Client: The site mixes charged side chains with greasy ones, so a binder must cover the greasy parts while compensating any polar group it strips of water. How does a small helical protein manage that? My target is the OmpA/MotB domain protein from Methylovorus, possibly just one domain of it.

Target sequence: MYSLFRSTVCYALLAFTLSLTLSACKSTPAAPAQETLRQKQIRTLKEQGFVHTDDGWALSFADKLLFDTNQAVLNDRSRGAVQKVSKALQSVGLDKMRIEGHADATGRESYNVELSEQRAWAVADAFIQSGMPKSGIIVRGMGSQSPVASNATVAGRAENRRVSIIVVTD

Starting minibinder, 70 residues: SIEARLERRKRQLRRQIRAASRQNRRAFDIALRSGGPARERALEQVEAAVDTLISLYAQMRTVYELLMAL

Folding the sequences together gives this model.
Amino acid sequence: MYSLFRSTVCYALLAFTLSLTLSACKSTPAAPAQETLRQKQIRTLKEQGFVHTDDGWALSFADKLLFDTNQAVLNDRSRGAVQKVSKALQSVGLDKMRIEGHADATGRESYNVELSEQRAWAVADAFIQSGMPKSGIIVRGMGSQSPVASNATVAGRAENRRVSIIVVTD
Amino acid sequence: SIEARLERRKRQLRRQIRAASRQNRRAFDIALRSGGPARERALEQVEAAVDTLISLYAQMRTVYELLMAL
Repeated sequence: MYSLFRSTVCYALLAFTLSLTLSACKSTPAAPAQETLRQKQIRTLKEQGFVHTDDGWALSFADKLLFDTNQAVLNDRSRGAVQKVSKALQSVGLDKMRIEGHADATGRESYNVELSEQRAWAVADAFIQSGMPKSGIIVRGMGSQSPVASNATVAGRAENRRVSIIVVTD
Repeated sequence: SIEARLERRKRQLRRQIRAASRQNRRAFDIALRSGGPARERALEQVEAAVDTLISLYAQMRTVYELLMAL
């Protein structure tokens, strides 16, 4: 009786206050000013420019921003930018990811897979040199399998030539 | 010729890359399915395969640069 009565009154007061007021008699063990690790991870991903997708949180770099013409070696500016992203992820315990290289649909597909993987490994190396664990990184060359723009236009092909970083939270 | 030697090295590097990639995939699969010492051994194999692949792709980049200079 006493414990049931107290619970019933608490539920009624919480229902009324929640329907009528913002915060009276909260039963949730909330720390609304305090950020959980998952919330901090998501905030950090958003701050770094990651976008939520069905595969996880994705950030893409166009190849022309990462590499000099016909190269698979990161220029110094791009290495710094890539490593800054890596350090931000590490600071919130995000140390598992997939790094995918992508090409446009021109030329032989076997070459496109090889080149895209080579470029993805260059980004992965920069992540590892910044302290990202080797065992947390999966690298794949995707060739032209997953276009994000039309392969019929110069601009679309430039967008398809990219390296994507996909982070899965939890 | 220099070109012929570079083309042979390119083919050799492709074979080594394919082998290291298979080892990397196998070791990742084992680590996902294992616990304890078996998982730790698999993770060590992953790290070794990662180091090998980074080195092989660096060597492949050098071969492409030298071929372009011919």

Consultant: Nothing here comes from an assay; every structure and every effect on binding is a model's prediction. The starting design finds no dependable position on the target. Each step modifies the incumbent, the best design so far, and all substitutions are in the binder.

Client: Begin with p.Leu53Phe and p.Met60Lys in helix 2, where neither residue has an assignable partner yet. Would one anticipate weaker predicted binding than the incumbent's?

Consultant: Yes, weaker binding is predicted. This variant also fails to settle on the target, so there are no contacts to explain the decline. The starting design stays.

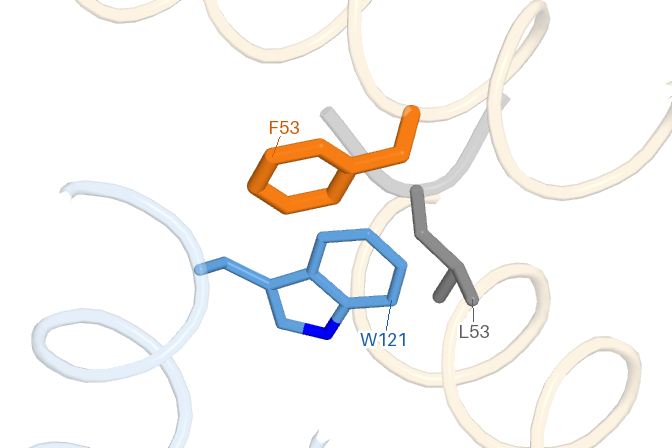
The p.Leu53Phe substitution with target Trp121, showing the old side chain in gray, the new one in orange and target residues in blue. In every panel, a dashed line is a polar contact in that particular model; a bond that most other predictions lack is treated as absent in the text.

Client: Also in helix 2, and equally without known partners, are Leu43 and Tyr64. Is predicted binding lost with p.Leu43Glu and p.Tyr64Asn?

Consultant: No, a gain is predicted, and this becomes the incumbent. A defined complex appears, with Glu43 against target Ser135 and Asn64 grazing target Gln118. Removing two sticky side chains may discourage competing orientations, though neither substitution can be credited alone.

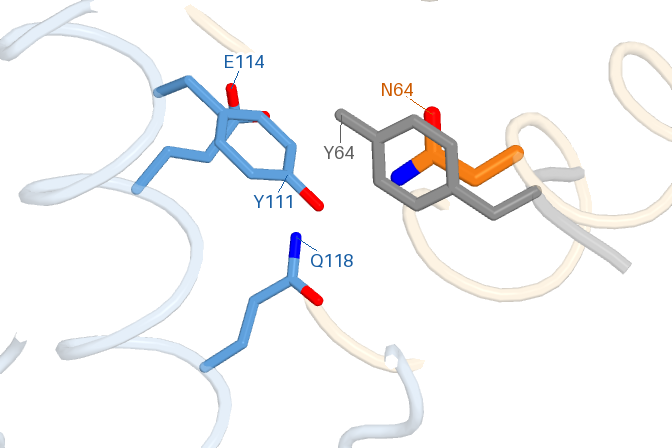
The p.Tyr64Asn substitution with target Tyr111, Glu114 and Gln118.

Client: In helix 2, Glu47 rests against target Lys134 and Leu53 against target Trp121. Rate p.Glu47Arg with p.Leu53His: helps, hurts, or neutral?

Consultant: It hurts badly in the prediction, and the complex is no longer well defined. Arginine would bring positive charge toward the lysine, while histidine would offer the tryptophan a more polar partner. Either could be responsible.

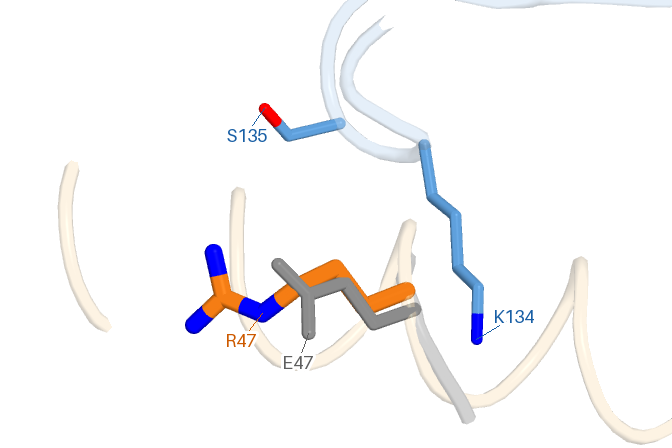
The p.Glu47Arg substitution with target Lys134 and Ser135.

Client: Take p.Arg14Tyr with p.Glu47Pro. Arg14, in helix 1, forms a salt bridge with target Glu114, and Glu47 meets target Lys134. Is this variant expected to bind less well?

Consultant: Yes, much weaker binding is expected, with no reliable placement. Tyrosine cannot supply the positive charge, and proline, lacking a backbone amide hydrogen, probably disturbs helix 2. Both substitutions are dropped.

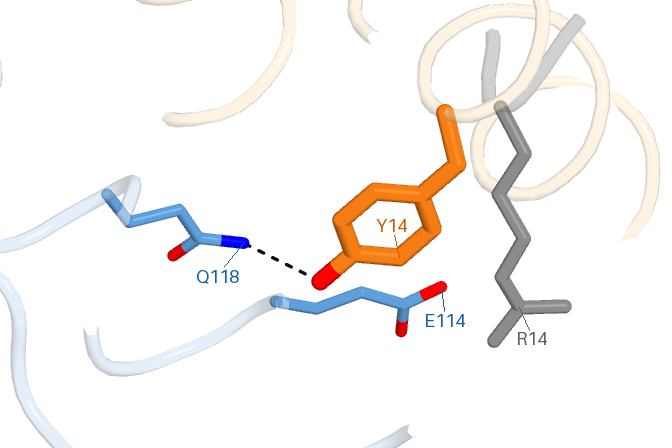
The p.Arg14Tyr substitution with target Glu114 and Gln118.

Client: Phe28 in helix 1 lies over target Gly136, Ile137 and Ile138, while Ile54 in helix 2 touches target Trp121 and Asp125. Is modelled binding lost with p.Phe28Leu and p.Ile54Ala?

Consultant: Yes, predicted binding declines, and the orientation becomes uncertain. Both replacements are smaller, so they plausibly leave hydrophobic surface uncovered. The incumbent stands.

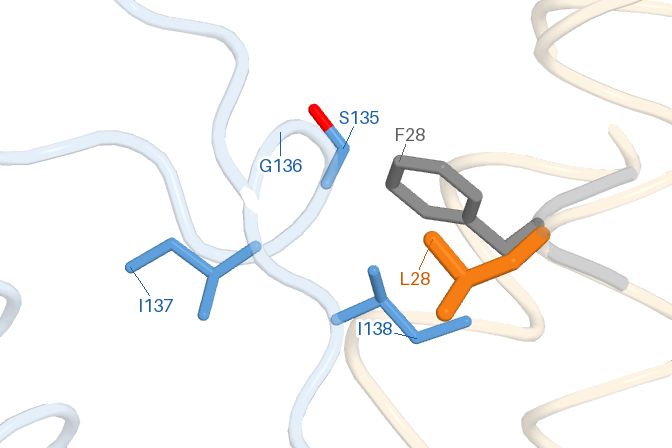
The p.Phe28Leu substitution with target Ser135, Gly136, Ile137 and Ile138, the variant laid onto the earlier design's pose.

Client: Arg25 in helix 1 leans on target Ile138. How would you rate p.Arg25Tyr?

Consultant: It helps, by prediction, and is carried forward. Tyr25 contacts target Ile138 and Arg140 and hydrogen-bonds to the backbone of target Val139. An uncharged side chain that can hydrogen-bond probably suits this strand better than a positive one so near Arg140.

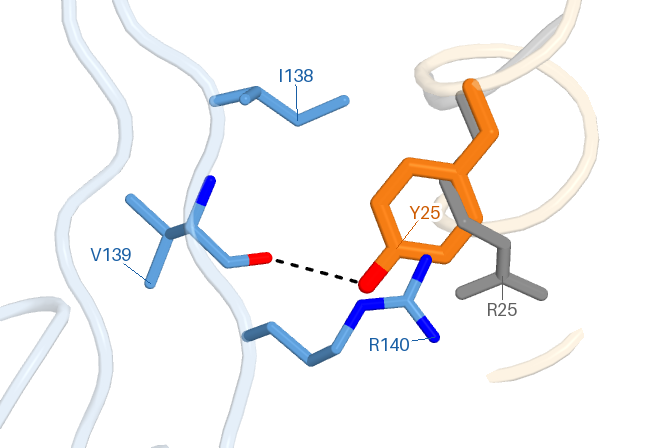
The p.Arg25Tyr substitution with target Ile138, Val139 and Arg140.

Client: Binder Glu43 and Val46, both in helix 2, touch target Ser135. Would one anticipate poorer computed binding with p.Glu43Thr and p.Val46Tyr?

Consultant: Yes, poorer binding is predicted, so neither is kept. Tyr46 retains Ser135 and hydrogen-bonds to the backbone of target Ile137, and binder Arg61 reaches target Val73. However, Thr43 makes no lasting contact, binder Tyr25 leaves target Ile138, and binder Glu47 leaves target Lys134. The bulky ring may shift the helices, gaining one bond at the expense of other contacts.

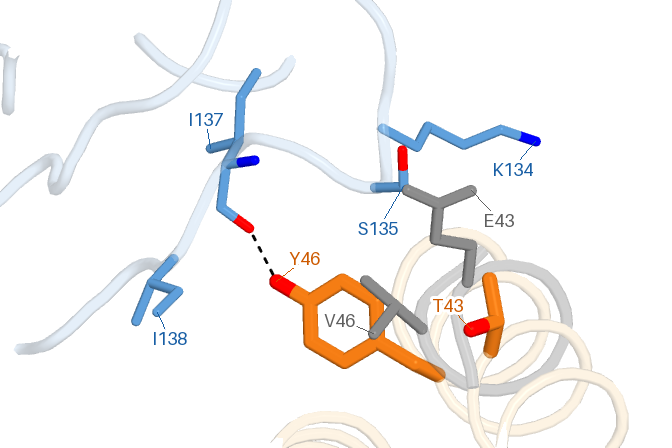
The p.Val46Tyr and p.Glu43Thr substitutions with target Lys134, Ser135, Ile137 and Ile138.

Client: Binder Phe28 currently covers target Gly136 and Ile138. Is a loss of binding expected with p.Phe28Ser alone?

Consultant: Yes, predicted binding falls sharply, and no convincing complex remains. This time the effect belongs to one position. A broad ring can lie close over glycine and isoleucine, which small, polar serine presumably cannot match. Phe28 stays.

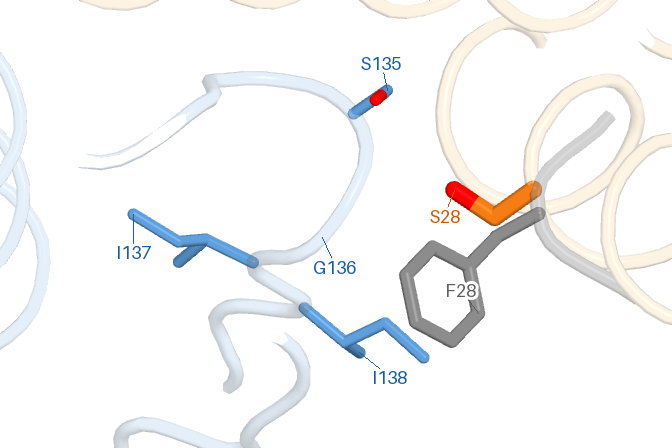
The p.Phe28Ser substitution with target Ser135, Gly136, Ile137 and Ile138.

Client: Binder Val46 sits against target Ser135. Does p.Val46Ser help, hurt, or make no difference?

Consultant: It is predicted to help, giving a new incumbent. Ser46 keeps that contact, binder Asn24 gains a hydrogen bond to the backbone of target Ile137, and binder Arg61 lets go of target Ala72. A smaller side chain may ease the fit in this design, though the local contact alone does not explain the gain.

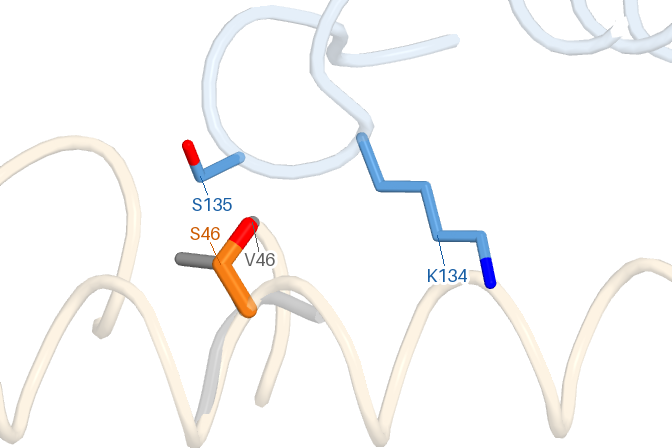
The p.Val46Ser substitution with target Lys134 and Ser135.

Client: Consider p.Glu47Asp with p.Val50Tyr in helix 2. Both present residues touch target Lys134, and Val50 also meets target Trp121. Is weaker binding expected?

Consultant: Yes, far weaker binding is expected, without a trustworthy arrangement. Aspartate keeps the charge but shortens the reach, and tyrosine may be too large for the space valine fills. Their effects cannot be separated, and both are discarded.

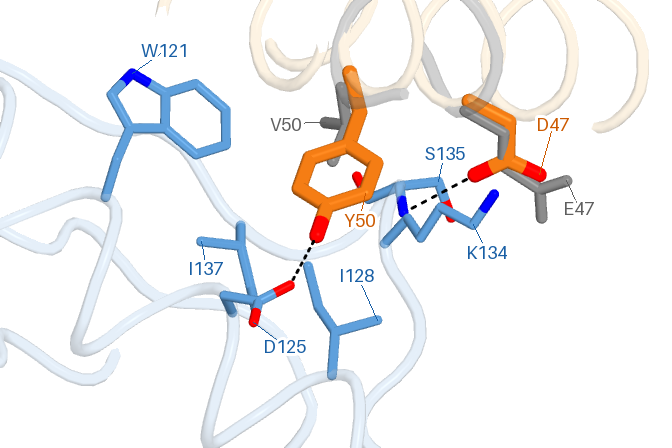
The p.Val50Tyr and p.Glu47Asp substitutions with target Trp121, Asp125, Ile128, Lys134, Ser135 and Ile137.

Client: Binder Tyr25 now lies against target Ile138 and Val139, hydrogen-bonding to the Val139 backbone and to target Arg140. Is computed binding lost with p.Tyr25Gln?

Consultant: No, predicted binding is roughly preserved, though the incumbent keeps its tyrosine. Gln25 retains only the hydrogen bond to Arg140. That suggests the ring is dispensable when a neutral polar group takes its place.

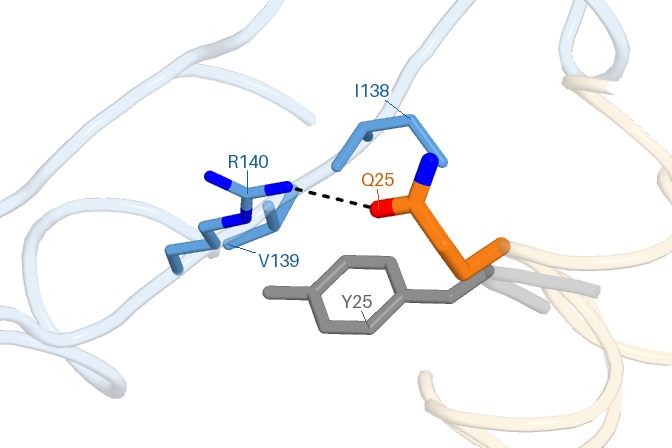
The p.Tyr25Gln substitution with target Ile138, Val139 and Arg140.

Client: Rate p.Arg14Tyr with p.Tyr25Leu. At stake are the salt bridge to target Glu114 and those same contacts along the target's strand.

Consultant: The pair hurts severely in the model and is rejected. Tyr14 touches and hydrogen-bonds to Glu114, while binder Lys10 takes over the salt bridge. Leu25 holds only target Ile138. Losing the hydrogen bonds at position 25 may matter, as may losing Arg14, but neither is isolated.

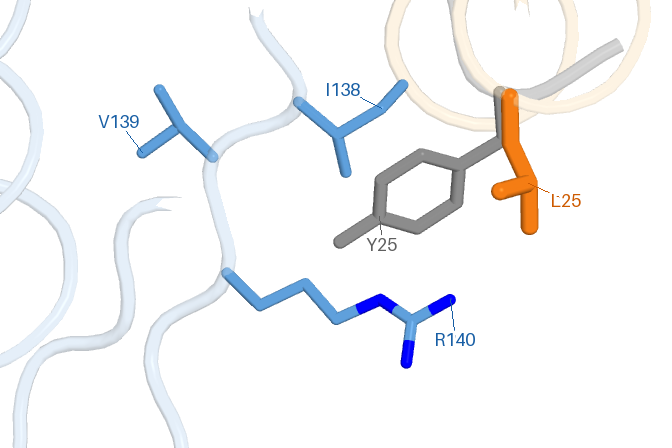
The p.Tyr25Leu substitution with target Ile138, Val139 and Arg140.

Client: Asn24 in helix 1 hydrogen-bonds to the backbone of target Ile137, and binder Glu43 touches target Ser135. Is the variant with p.Asn24Lys and p.Glu43Arg predicted to bind less well?

Consultant: Yes, a large loss is predicted, and the binder has no clear position. Both substitutions add positive charge facing a region that already includes target Lys134, so repulsion is a reasonable guess. The incumbent remains.

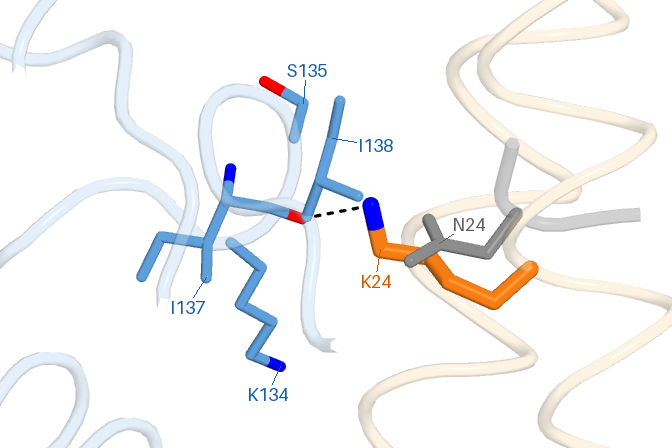
The p.Asn24Lys substitution with target Lys134, Ser135, Ile137 and Ile138.

Client: In helix 2, Tyr57 contacts target Glu117, Gln118 and Trp121 and hydrogen-bonds to Glu117, while Met60 only brushes target Glu114 and Gln118. Is modelled binding lost with p.Tyr57Trp and p.Met60Phe?

Consultant: No, a large gain is predicted, and both enter the incumbent. Trp57 keeps the tyrosine's contacts, hydrogen bond included, and extends to Glu114, where Phe60 also settles. The rings probably cover more of the target helix, including the nonpolar stems of its polar side chains, while the indole NH still satisfies Glu117. Credit goes to the pair.

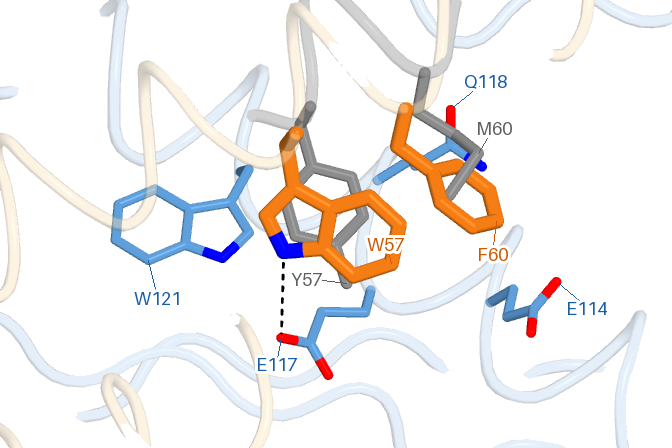
The p.Tyr57Trp and p.Met60Phe substitutions with target Glu114, Glu117, Gln118 and Trp121.

Client: Binder Asn24 still bonds to the backbone of target Ile137. Is p.Asn24Ser helpful, harmful or neutral?

Consultant: It is about neutral in the prediction, so Asn24 stays. Ser24 merely skims target Ile137 and Ile138, which suggests that the asparagine's hydrogen bond contributes little overall.

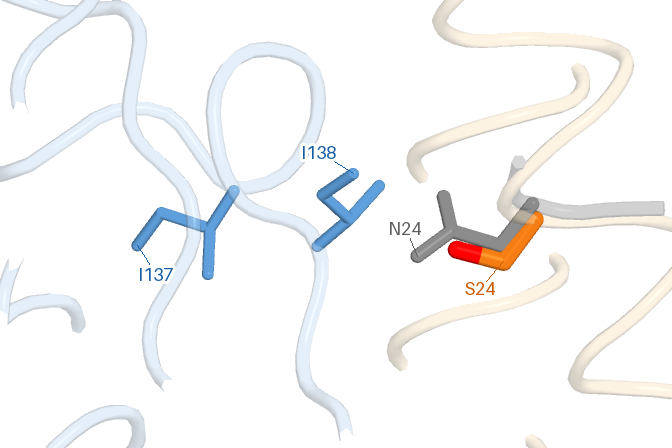
The p.Asn24Ser substitution with target Ile137 and Ile138.

Client: Take p.Asn24Tyr with p.Ser46Val. Binder Asn24 has that bond to target Ile137, and binder Ser46 now both touches target Ser135 and hydrogen-bonds to its backbone. Would one anticipate weaker predicted binding?

Consultant: No, better binding is predicted, and both are kept. Tyr24 rests on target Trp121 and hydrogen-bonds to the backbones of target Ile137 and Val139. Val46 touches Ser135 without the hydrogen bond. Elsewhere, binder Ser21 bonds to target Glu117, and binder Phe28 and Ile54 gain target Ser135 and Asp125 respectively, while some packing on target Lys96 and Lys134 is lost. Since valine fared worse than serine earlier, a tyrosine spanning the target's helix and strand is the likelier cause, though it is not tested alone.

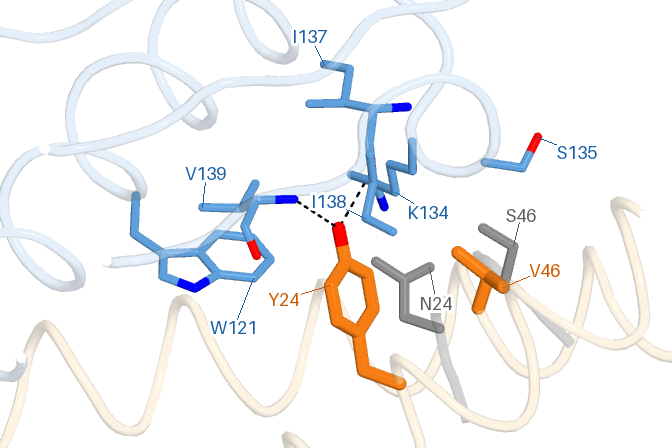
The p.Asn24Tyr and p.Ser46Val substitutions with target Trp121, Lys134, Ser135, Ile137, Ile138 and Val139.

Client: Which design is best overall?

Consultant: That one. It has a confidently modelled interface and is predicted to bind far better than the start. It carries p.Asn24Tyr, p.Arg25Tyr, p.Leu43Glu, p.Tyr57Trp, p.Met60Phe and p.Tyr64Asn, with position 46 back to valine.

Final sequence: SIEARLERRKRQLRRQIRAASRQYYRAFDIALRSGGPARERAEEQVEAAVDTLISLWAQFRTVNELLMAL

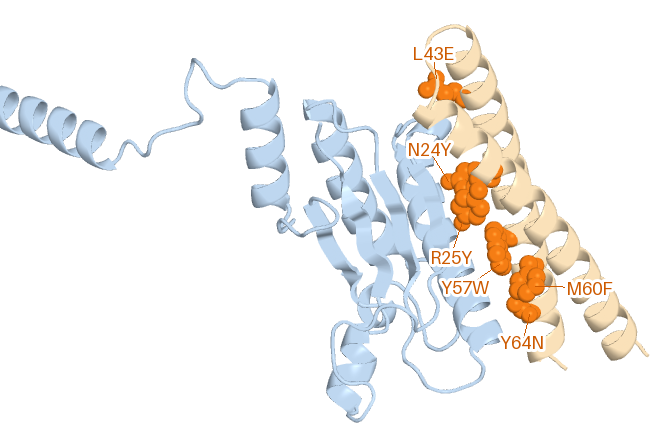
The whole final complex, with the target pale blue, the binder pale orange and side chains that differ from the start as orange spheres.

Client: What does this target want from a binder?

Consultant: The predictions favor hydrophobic cover around target Trp121, supplied by binder Tyr24, Val50, Leu53, Ile54 and Trp57, with Trp57 and Phe60 extending along the target helix to Glu114. On the target's strand, they favor an aromatic ring at binder position 28 over Ile137 and Ile138, and an uncharged hydrogen-bonding residue at 25, either tyrosine or glutamine. Tyrosine at 24 links the two patches.

Around these, the favored design pairs opposite charges: binder Arg14 with target Glu114, and binder Asp51 with target Lys134, which binder Glu47 also touches. Binder position 46 accommodates serine or valine beside target Ser135.

The clearest thing to avoid is a small polar residue at binder position 28. On the less certain evidence of paired substitutions, the predictions also disfavor positive charge at 24, 43 or 47, bulky rings at 46 or 50, proline within helix 2, and giving up Arg14.